The surface this binder covers is a patch of beta strands and adjoining loops near the start of the target, a pilus assembly protein N-terminal domain-containing protein from an unclassified Mesorhizobium. The binder, an 88-residue miniprotein, lays its second strand alongside a target strand, backbone to backbone.

Target sequence: SLHRVFIPVSQSATIQVNATLGDIVVGDEKIADAQPMTDKTLYIIGKSLGTTTVNLFSEDKRSLGTLQIEVGQDV

Starting binder: MSKKELKEIEDGNSYQITKKDKKTGKPIIILLDTSLDLIESLEEILEKGEDAEVIVSVNGKDKDVSSPEALKEAIKFYKKRLKELLKQ

Modelled complex:
């Protein structure tokens, strides 16, 4: 499934899933960074303006979803 | 009905809850596969009564469910929707 997430530049959000995380694949690391926190949570940091994806996989290599990360100016 | 069969019926639907971390004020975004998972998560939020700002997103459409009354209405709505999905 596809999830759209807005993160203001230099801000962060926690993403929670309901399966144990395996691989986390960031499309453009200059736009957003992703860091695992627990086995079911990760931390996304908006680094620069733009749009990228973060693909989440479980330990058994099944897709848990795709995040469409928009990093923009907070209003 | 199995969990796998429900996921197939709900293919193309995306469910998420956004709430705030009490300590930091930062968003917590909960990714959910099915309306059943959504209902269960909303029931947990209502039962704990600890969250002040809660938004449900279904296929990119946001609904503010920040009060206990709004949570109850949303749970009732999604239970009815799930029932209708299962009749197909």
């Amino acid at each position: 499934s596809l999830h759209r997430v807005f993160i203001p530049v230099s801000q962060s959000a926690t993403i929670q899933v309901n399966a144990t995380l395996g691989d986390i694949v960031v499309g453009d690391e200059k736009i957003a960074d992703a860091q695992p926190m627990t086995d079911k949570t990760l931390y996304i940091i908006g680094k620069s303006l733009g749009t990228t994806t973060v693909n989440l996989f479980s330990e058994d290599k099944r897709s848990l979803g795709t995040l469409q990360i928009e990093v923009g100016q907070d209003v | 009905m199995s969990k796998k069969e429900l996921k197939e019926i709900e293919d193309g639907n995306s469910y998420q809850i956004t709430k705030k971390d009490k300590k930091t004020g930062k968003p917590i975004i909960i990714l959910l596969d099915t309306s059943l998972d959504l209902i269960e998560s909303l029931e947990e939020i209502l039962e704990k009564g600890e969250d002040a700002e809660v938004i449900v997103s279904v296929n990119g459409k946001d609904k503010d469910v920040s009060s206990p009354e709004a949570l109850k209405e949303a749970i009732k709505f999604y239970k009815k929707r799930l029932k209708e999905l299962l009749k197909q």

Every structure and outcome here reflects how a prediction model sees the interface, and none comes from an experiment. Mutations are always in the binder, and each design is built on and compared with the parent, the leading sequence at that point.

Q: Binder Tyr15, in the first strand, grazes target His3, while Lys26, in the second, hydrogen bonds to target Gln11. What do p.Tyr15Ser and p.Lys26Ala do?

A: Computed binding goes down, and the parent stays. Ser15 still grazes His3, but Ala26 has no lasting contact. The lost hydrogen bond may matter, as may removing an aromatic ring that could support the binder's fold.

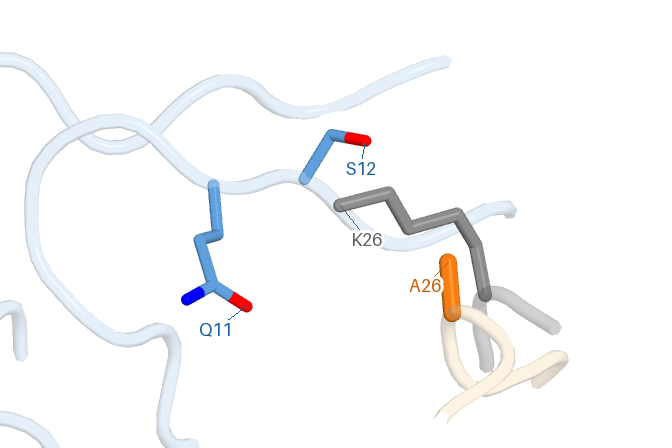
Binder p.Lys26Ala near target Gln11 and Ser12, with the old side chain gray, the new one orange and target residues blue. Dashes in these pictures mark polar contacts in a single prediction; the text goes by what most predictions agree on, which may be fewer bonds.

Q: The binder's loop residue Ser14 brushes target Ser1, Leu2 and His3. In its second strand, Pro27 rests on target Ala13 and pairs with the Thr14 backbone, and Ile28 skims target Thr14 and Gln16. How do p.Ser14Gln, p.Pro27Asn and p.Ile28Gln fare?

A: They are disfavored by the calculation and dropped. Asn27 keeps proline's contacts, Gln14 hydrogen bonds to the target's Leu2 backbone, and Gln28 to target Gln16. The binder's own Gln16 loses its bond to target His3. New hydrogen bonds on exposed surface may gain little over those made with water.

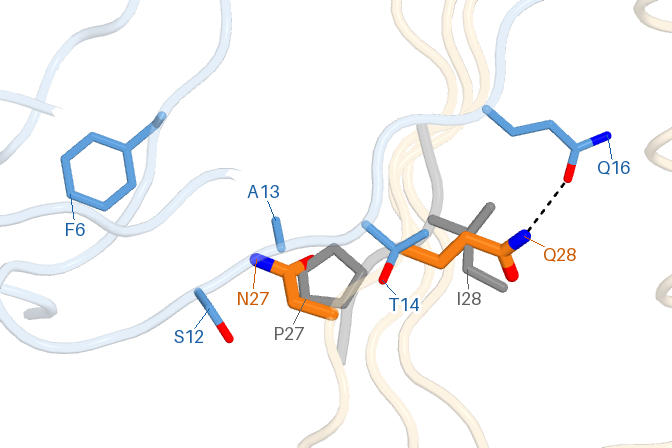
Binder p.Pro27Asn and p.Ile28Gln with target Ala13, Thr14 and Gln16.

Q: Asp37, in the binder's second helix, hydrogen bonds to target Asn18. What if p.Asp37Leu joins p.Tyr15Lys and p.Lys26Arg, at the positions by target His3 and Gln11?

A: The predicted effect is strongly negative, and the model cannot place the binder reliably. Leucine's side chain cannot hydrogen bond to Asn18, but the blame could lie with any of the mutations. The parent stands.

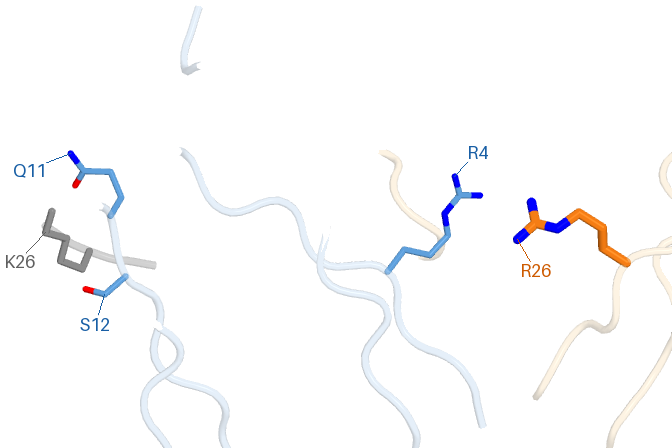
Binder p.Lys26Arg, overlaid on the parent's pose, near target Arg4, Gln11 and Ser12.

Q: Binder Leu31, in the second strand, sits against target His3, Ile15 and Leu67 and pairs with the target's Gln16 backbone. What comes of p.Leu31Val plus p.Ile28Thr, which replaces the light contact with target Thr14 and Gln16?

A: This is a better predicted binder and becomes the parent. Val31 keeps leucine's contacts and adds target Val17, while Thr28 remains a light touch. Binder Asp33 gains a hydrogen bond to target Ser1, and binder Gln16 gives up its bond to His3. Valine suits strands and may fit this hydrophobic patch more snugly, though neither mutation is tested alone.

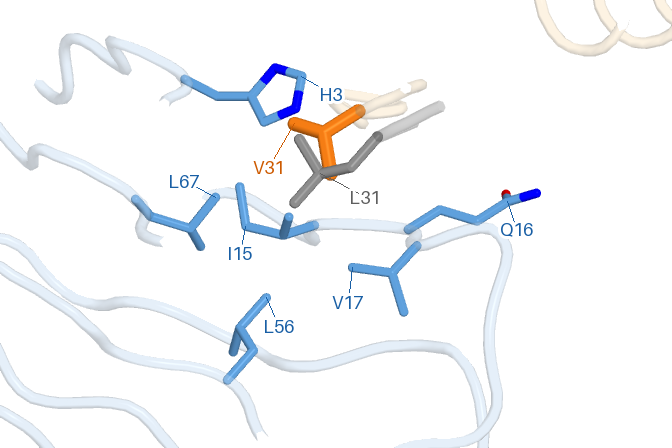
Binder p.Leu31Val among target His3, Ile15, Val17 and Leu67.

Q: Binder Ile29 pairs with the backbone of target Thr14 and Gln16 and lies against Val5 and Ile15. Ile30 leans on target Gln16, and Leu32 brushes target His3 and Asn18. What follows from p.Ile29Pro, p.Ile30Leu and p.Leu32Asp?

A: Computed binding falls sharply, with no trustworthy placement, so none is kept. Proline lacks the backbone NH that strand pairing uses, making it the likeliest cause.

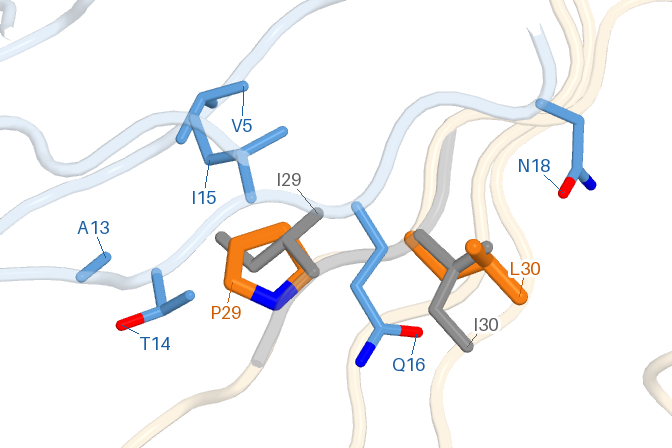
Binder p.Ile29Pro and p.Ile30Leu along target Ala13 to Gln16.

Q: How about p.Tyr15Pro and p.Ile30Asn, changing the residues that graze target His3 and lean on target Gln16?

A: The calculation strongly disfavors the pair, and it is discarded. Both contacts survive, and binder Ser14 settles against His3, but Asp37 loses its bond to target Asn18. Proline and asparagine are poor strand formers, so the binder's own sheet may suffer.

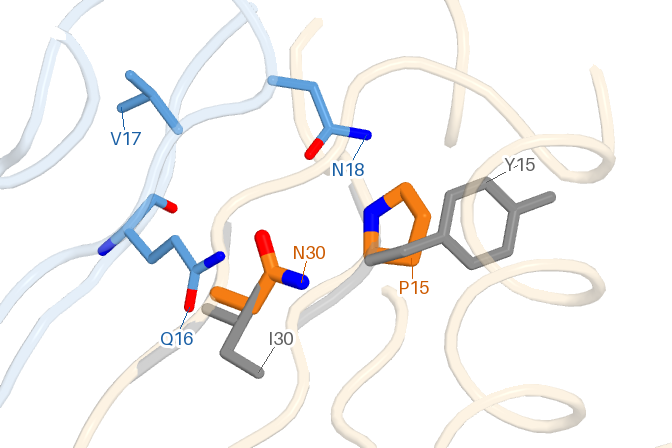
Binder p.Ile30Asn and p.Tyr15Pro, with target Gln16, Val17 and Asn18.

Q: With Ile30 on target Gln16 and Asp37 bonded to target Asn18, what happens on shortening both through p.Ile30Val and p.Asp37Ser?

A: The result is a poorer predicted binder, so the parent remains. Val30 still meets Gln16, but Ser37 only brushes Asn18. Binder Val31 loses target Ile15, Val17 and Leu67, and binder Lys7 approaches the like-charged target Arg62. This end of the interface seems to loosen.

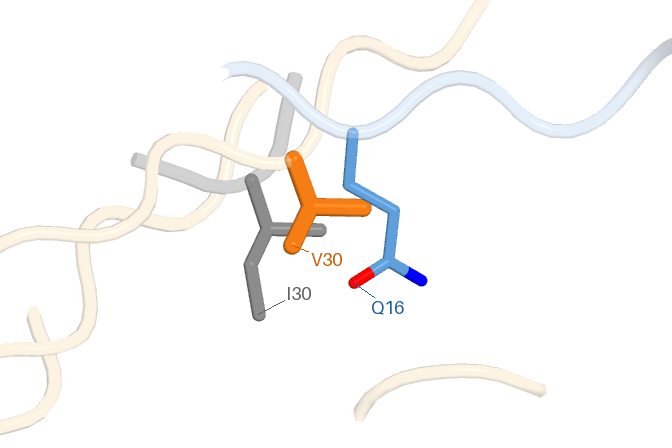
Binder p.Ile30Val beside target Gln16.

Q: In this parent, Gln16 of the binder's first strand hydrogen bonds to the target's Arg4 backbone, while Ser57 in the third strand has no regular contact. What is the effect of p.Gln16Leu and p.Ser57Asp?

A: Computed binding is about unchanged, and the parent is retained. Leu16 and binder Ser14 rest on target His3, and Asp57 makes no lasting contact. That packing may offset lost contacts, including binder Ile29 with target Val5 and Val31 with target Ile15. Lys7 again nears target Arg62, so that approach alone seems tolerable.

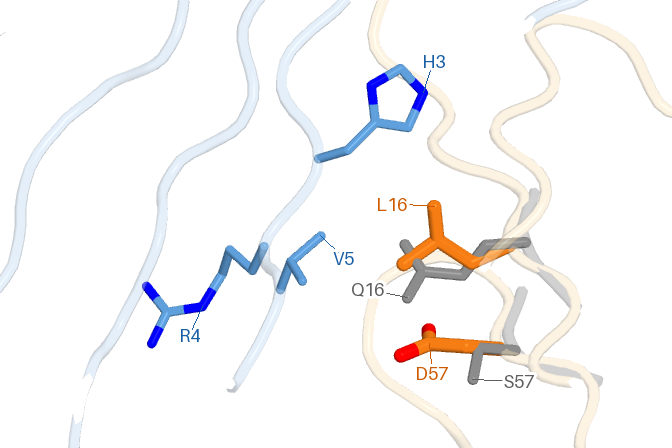
Binder p.Gln16Leu by target His3, Arg4 and Val5.

Q: What about p.Gln16Met, at the link to target Arg4, with p.Ile29Leu, over target Val5 and Ile15?

A: The predicted effect is heavily negative, and neither is kept. Met16 lies on target His3 and Leu29 retains isoleucine's contacts, yet Val31 loses target Ile15, Val17 and Leu67. Leucine's different branching may shift how the strand sits.

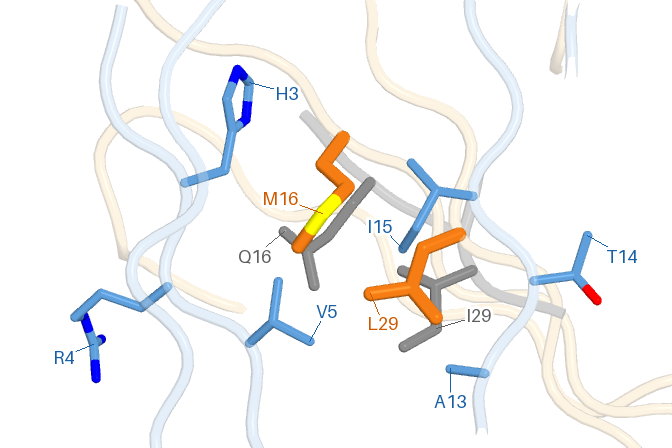
Binder p.Ile29Leu and p.Gln16Met with target His3, Val5 and Ile15.

Q: At those same sites by target Arg4, Val5 and Ile15, how do p.Gln16Asn and p.Ile29Tyr compare?

A: This is a much poorer predicted binder, also set aside. Asn16 hydrogen bonds to target His3, while Tyr29 additionally reaches target Ala13 and bonds to the Phe6 backbone. But Val31 again leaves its hydrophobic partners, suggesting that the new contacts come at the expense of the overall fit.

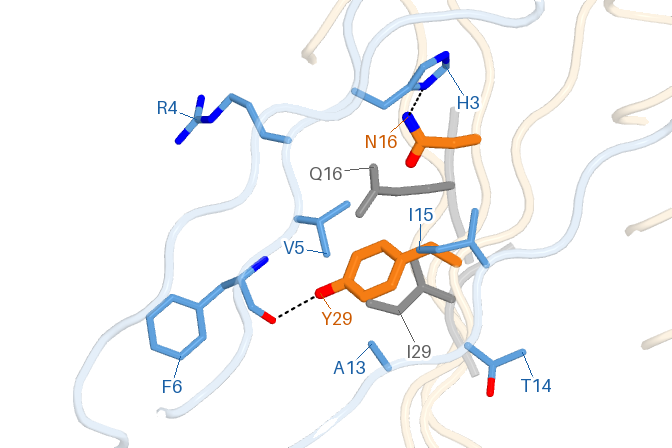
Binder p.Ile29Tyr and p.Gln16Asn with target His3, Val5, Phe6, Ala13 and Ile15.

Q: In the current parent, binder Thr18 (first strand), Lys26 (second) and Asp62 (fourth) all lack a consistent target contact. What do p.Thr18His, p.Lys26His and p.Asp62Glu bring?

A: Computed binding goes up, and this becomes the parent. His26 hydrogen bonds to target Thr14, while His18 and Glu62 make no lasting contact. Binder Ser14 trades the target's Leu2 backbone for His3, and Ile29 loses target Val5. His26 plausibly secures the end of the paired strand, but its effect is not isolated.

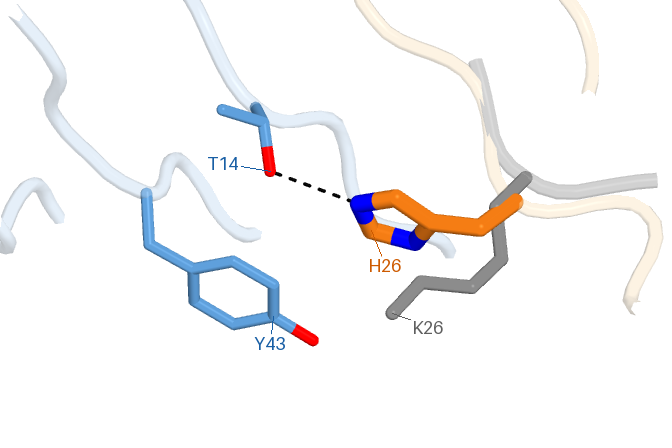
Binder p.Lys26His near target Thr14 and Tyr43.

Q: Ile9, in the binder's first helix, has no regular target contact, Pro27 rests on target Ala13, and Asp37 bonds to target Asn18. Do p.Ile9Leu, p.Pro27Ala and p.Asp37Glu matter?

A: The predicted effect is roughly neutral, so the parent stays. Leu9 remains uninvolved, Ala27 keeps the Ala13 contact and backbone pairing, and Glu37 both bonds to and rests against Asn18. Binder Thr28 loses its contact with target Thr14, but these conservative swaps seem to preserve the essentials.

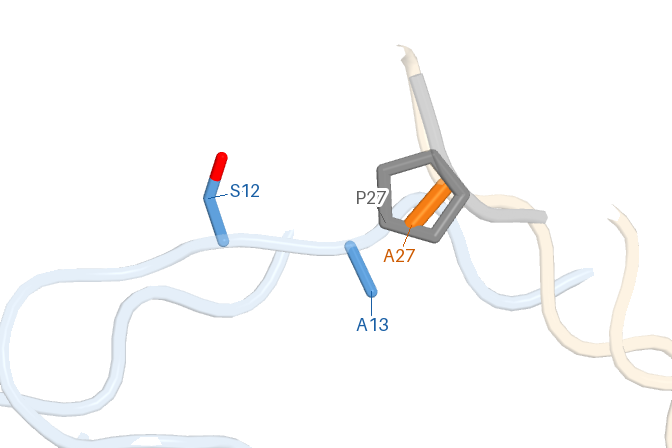
Binder p.Pro27Ala by target Ser12 and Ala13.

Q: Binder Gln16 bonds to target Arg4, Ile30 leans on target Gln16, and Leu32 now lies against target Asn18. Where do p.Gln16Asn, p.Ile30Thr and p.Leu32Met lead?

A: Computed binding drops steeply, and they are dropped too. Asn16 bonds to target His3 instead, Thr30 keeps its contact, and Met32 only skims His3 and Asn18. Binder Ser14 no longer rests against His3. Asparagine may be too short to reach Arg4, and threonine offers less hydrophobic surface.

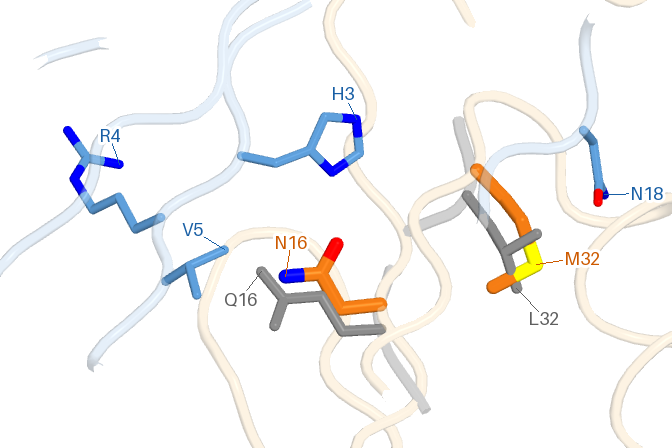
Binder p.Gln16Asn and p.Leu32Met with target His3, Arg4 and Asn18.

Q: Binder Ser14 bonds to and rests on target His3. What if p.Ser14Tyr accompanies p.Gln16Arg and p.Pro27Ala, at the contacts with target Arg4 and Ala13?

A: The design is strongly disfavored by the calculation, leaving the parent in place. Tyr14 merely grazes target Leu2 and His3, Arg16 keeps the backbone bond, and Ala27 stays paired but loses Ala13. Tyrosine may be too bulky here, and Arg16 brings positive charge near target Arg4.

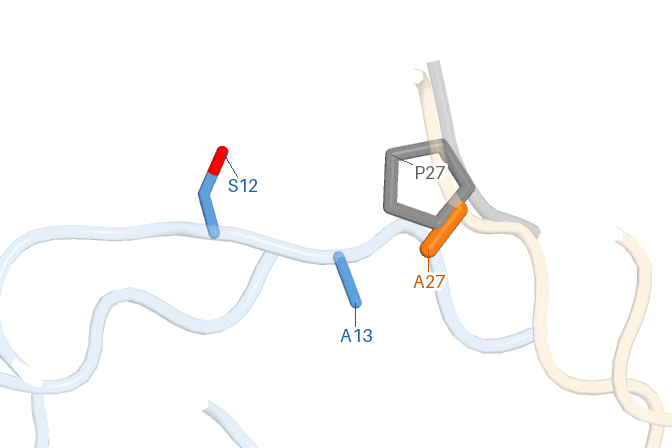
Binder p.Pro27Ala next to target Ser12 and Ala13.

Q: Asp11 sits in a binder loop without a stable target contact. How does p.Asp11Ala do with p.Pro27Ala, over target Ala13?

A: Computed binding holds about level, and the parent is kept. Ala11 makes no lasting contact, Ala27 again pairs with target Thr14 while losing Ala13, and Thr28 slips off Thr14. The Ala13 contact looks dispensable, which points to the other mutations in the previous design.

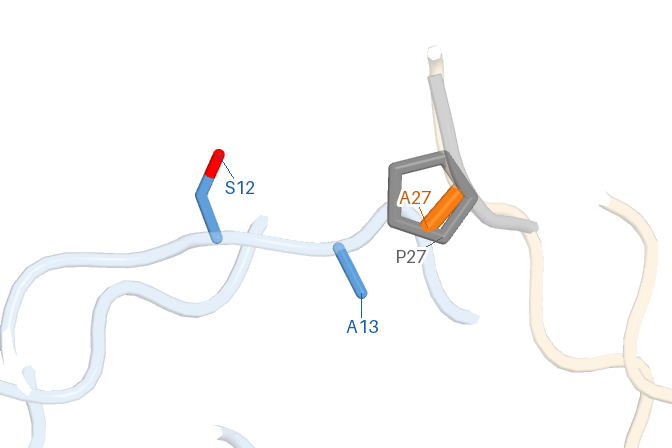
Target Ser12 and Ala13 beside binder p.Pro27Ala.

Q: Binder His26 bonds to target Thr14, Ile29 covers target Ile15, and Ile30 meets target Gln16. What do p.His26Ile, p.Ile29Leu and p.Ile30Val produce?

A: A poorer predicted binder, which is not carried forward. Leu29 adds target Val5 and Val30 keeps its contact, but Ile26 has no lasting partner. Pro27 loses Ala13 and its backbone pairing, and Thr28 loses Thr14. This end of the strand appears to peel away, consistent with an anchoring role for His26.

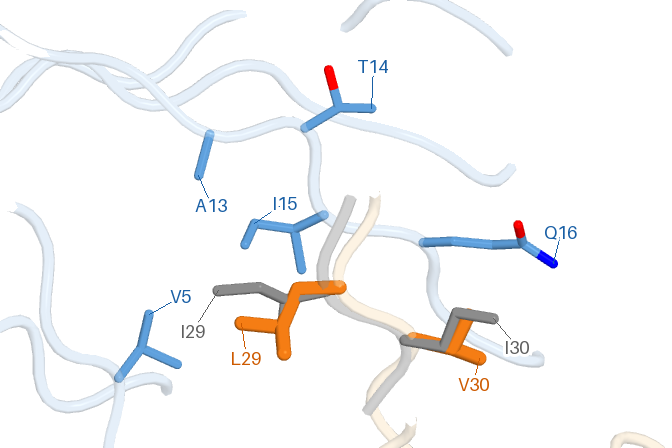
Binder p.Ile29Leu and p.Ile30Val with target Val5, Thr14, Ile15 and Gln16.

Q: What happens with p.Gln16Ser and p.Ile30Thr, replacing the contacts to the target's Arg4 backbone and Gln16?

A: The predicted effect is negative, so the parent stays. Ser16 bonds to target His3 and Thr30 to target Gln16, but binder Ser14 loses His3 and Val31 loses target Ile15. The new polar contacts apparently fail to repay those displaced.

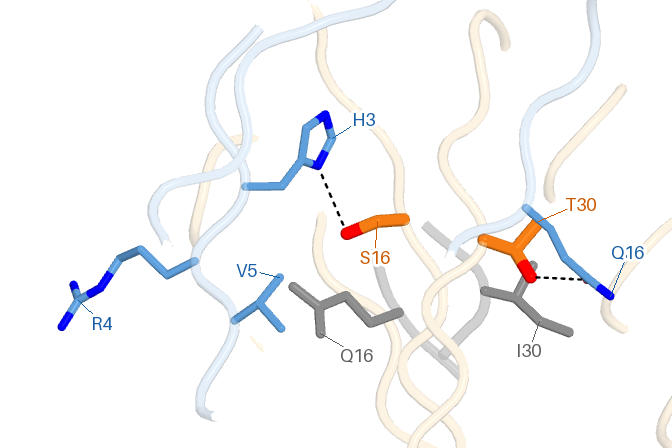
Binder p.Gln16Ser and p.Ile30Thr with target His3, Arg4 and Gln16.

Q: Binder Tyr15 grazes target His3, Pro27 rests on target Ala13, and Val31 nestles among target His3, Ile15, Val17 and Leu67. How do p.Tyr15Gln, p.Pro27His and p.Val31Asn turn out?

A: Computed binding goes far down, and the design is not kept. The binder adopts a different pose: His27 takes over the strand pairing Ile29 had, Asn31 moves to target Asn18 and Leu64, and Gln15 has no lasting contact. A polar residue probably suits Val31's hydrophobic site poorly, encouraging the strand to slide.

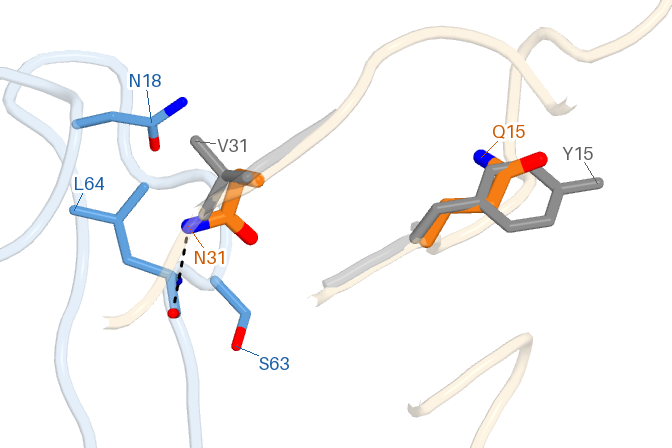
Binder p.Val31Asn and p.Tyr15Gln, with the parent overlaid on the new pose, and target Asn18, Ser63 and Leu64.

The best design overall carries p.Thr18His, p.Lys26His, p.Ile28Thr, p.Leu31Val and p.Asp62Glu. It is a far better predicted binder than the start, and its interface is modelled with confidence.

Final binder: MSKKELKEIEDGNSYQIHKKDKKTGHPTIIVLDTSLDLIESLEEILEKGEDAEVIVSVNGKEKDVSSPEALKEAIKFYKKRLKELLKQ

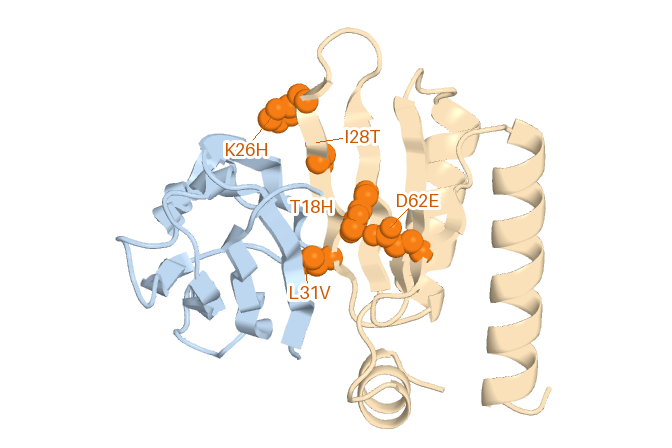
The final complex, with the target pale blue, the binder pale orange and side chains that differ from the start as orange spheres.

The predictions favor a binder strand paired with the backbone of target Thr14 and Gln16, carrying beta-branched hydrophobic side chains: Ile29 over target Ile15, Ile30 against target Gln16, and Val31 among target His3, Ile15, Val17 and Leu67. Every design replacing Ile29 or Ile30 is disfavored, though always with other mutations present.

Around that core, they favor polar partners: His26 for target Thr14, a small Ser14 for target His3, Asp33 for target Ser1 and His3, and aspartate or glutamate at 37 for target Asn18, which Leu32 also touches. Binder Gln16 reaches the target's Arg4 backbone, although leucine appears tolerated there, as does alanine at 27. Tyr15 is worth keeping, for reasons its slight contact does not explain.

The things to avoid, by these predictions, are proline at 15 or 29, polar residues at 30 or 31, and new contacts that come at the cost of Val31's hydrophobic seat.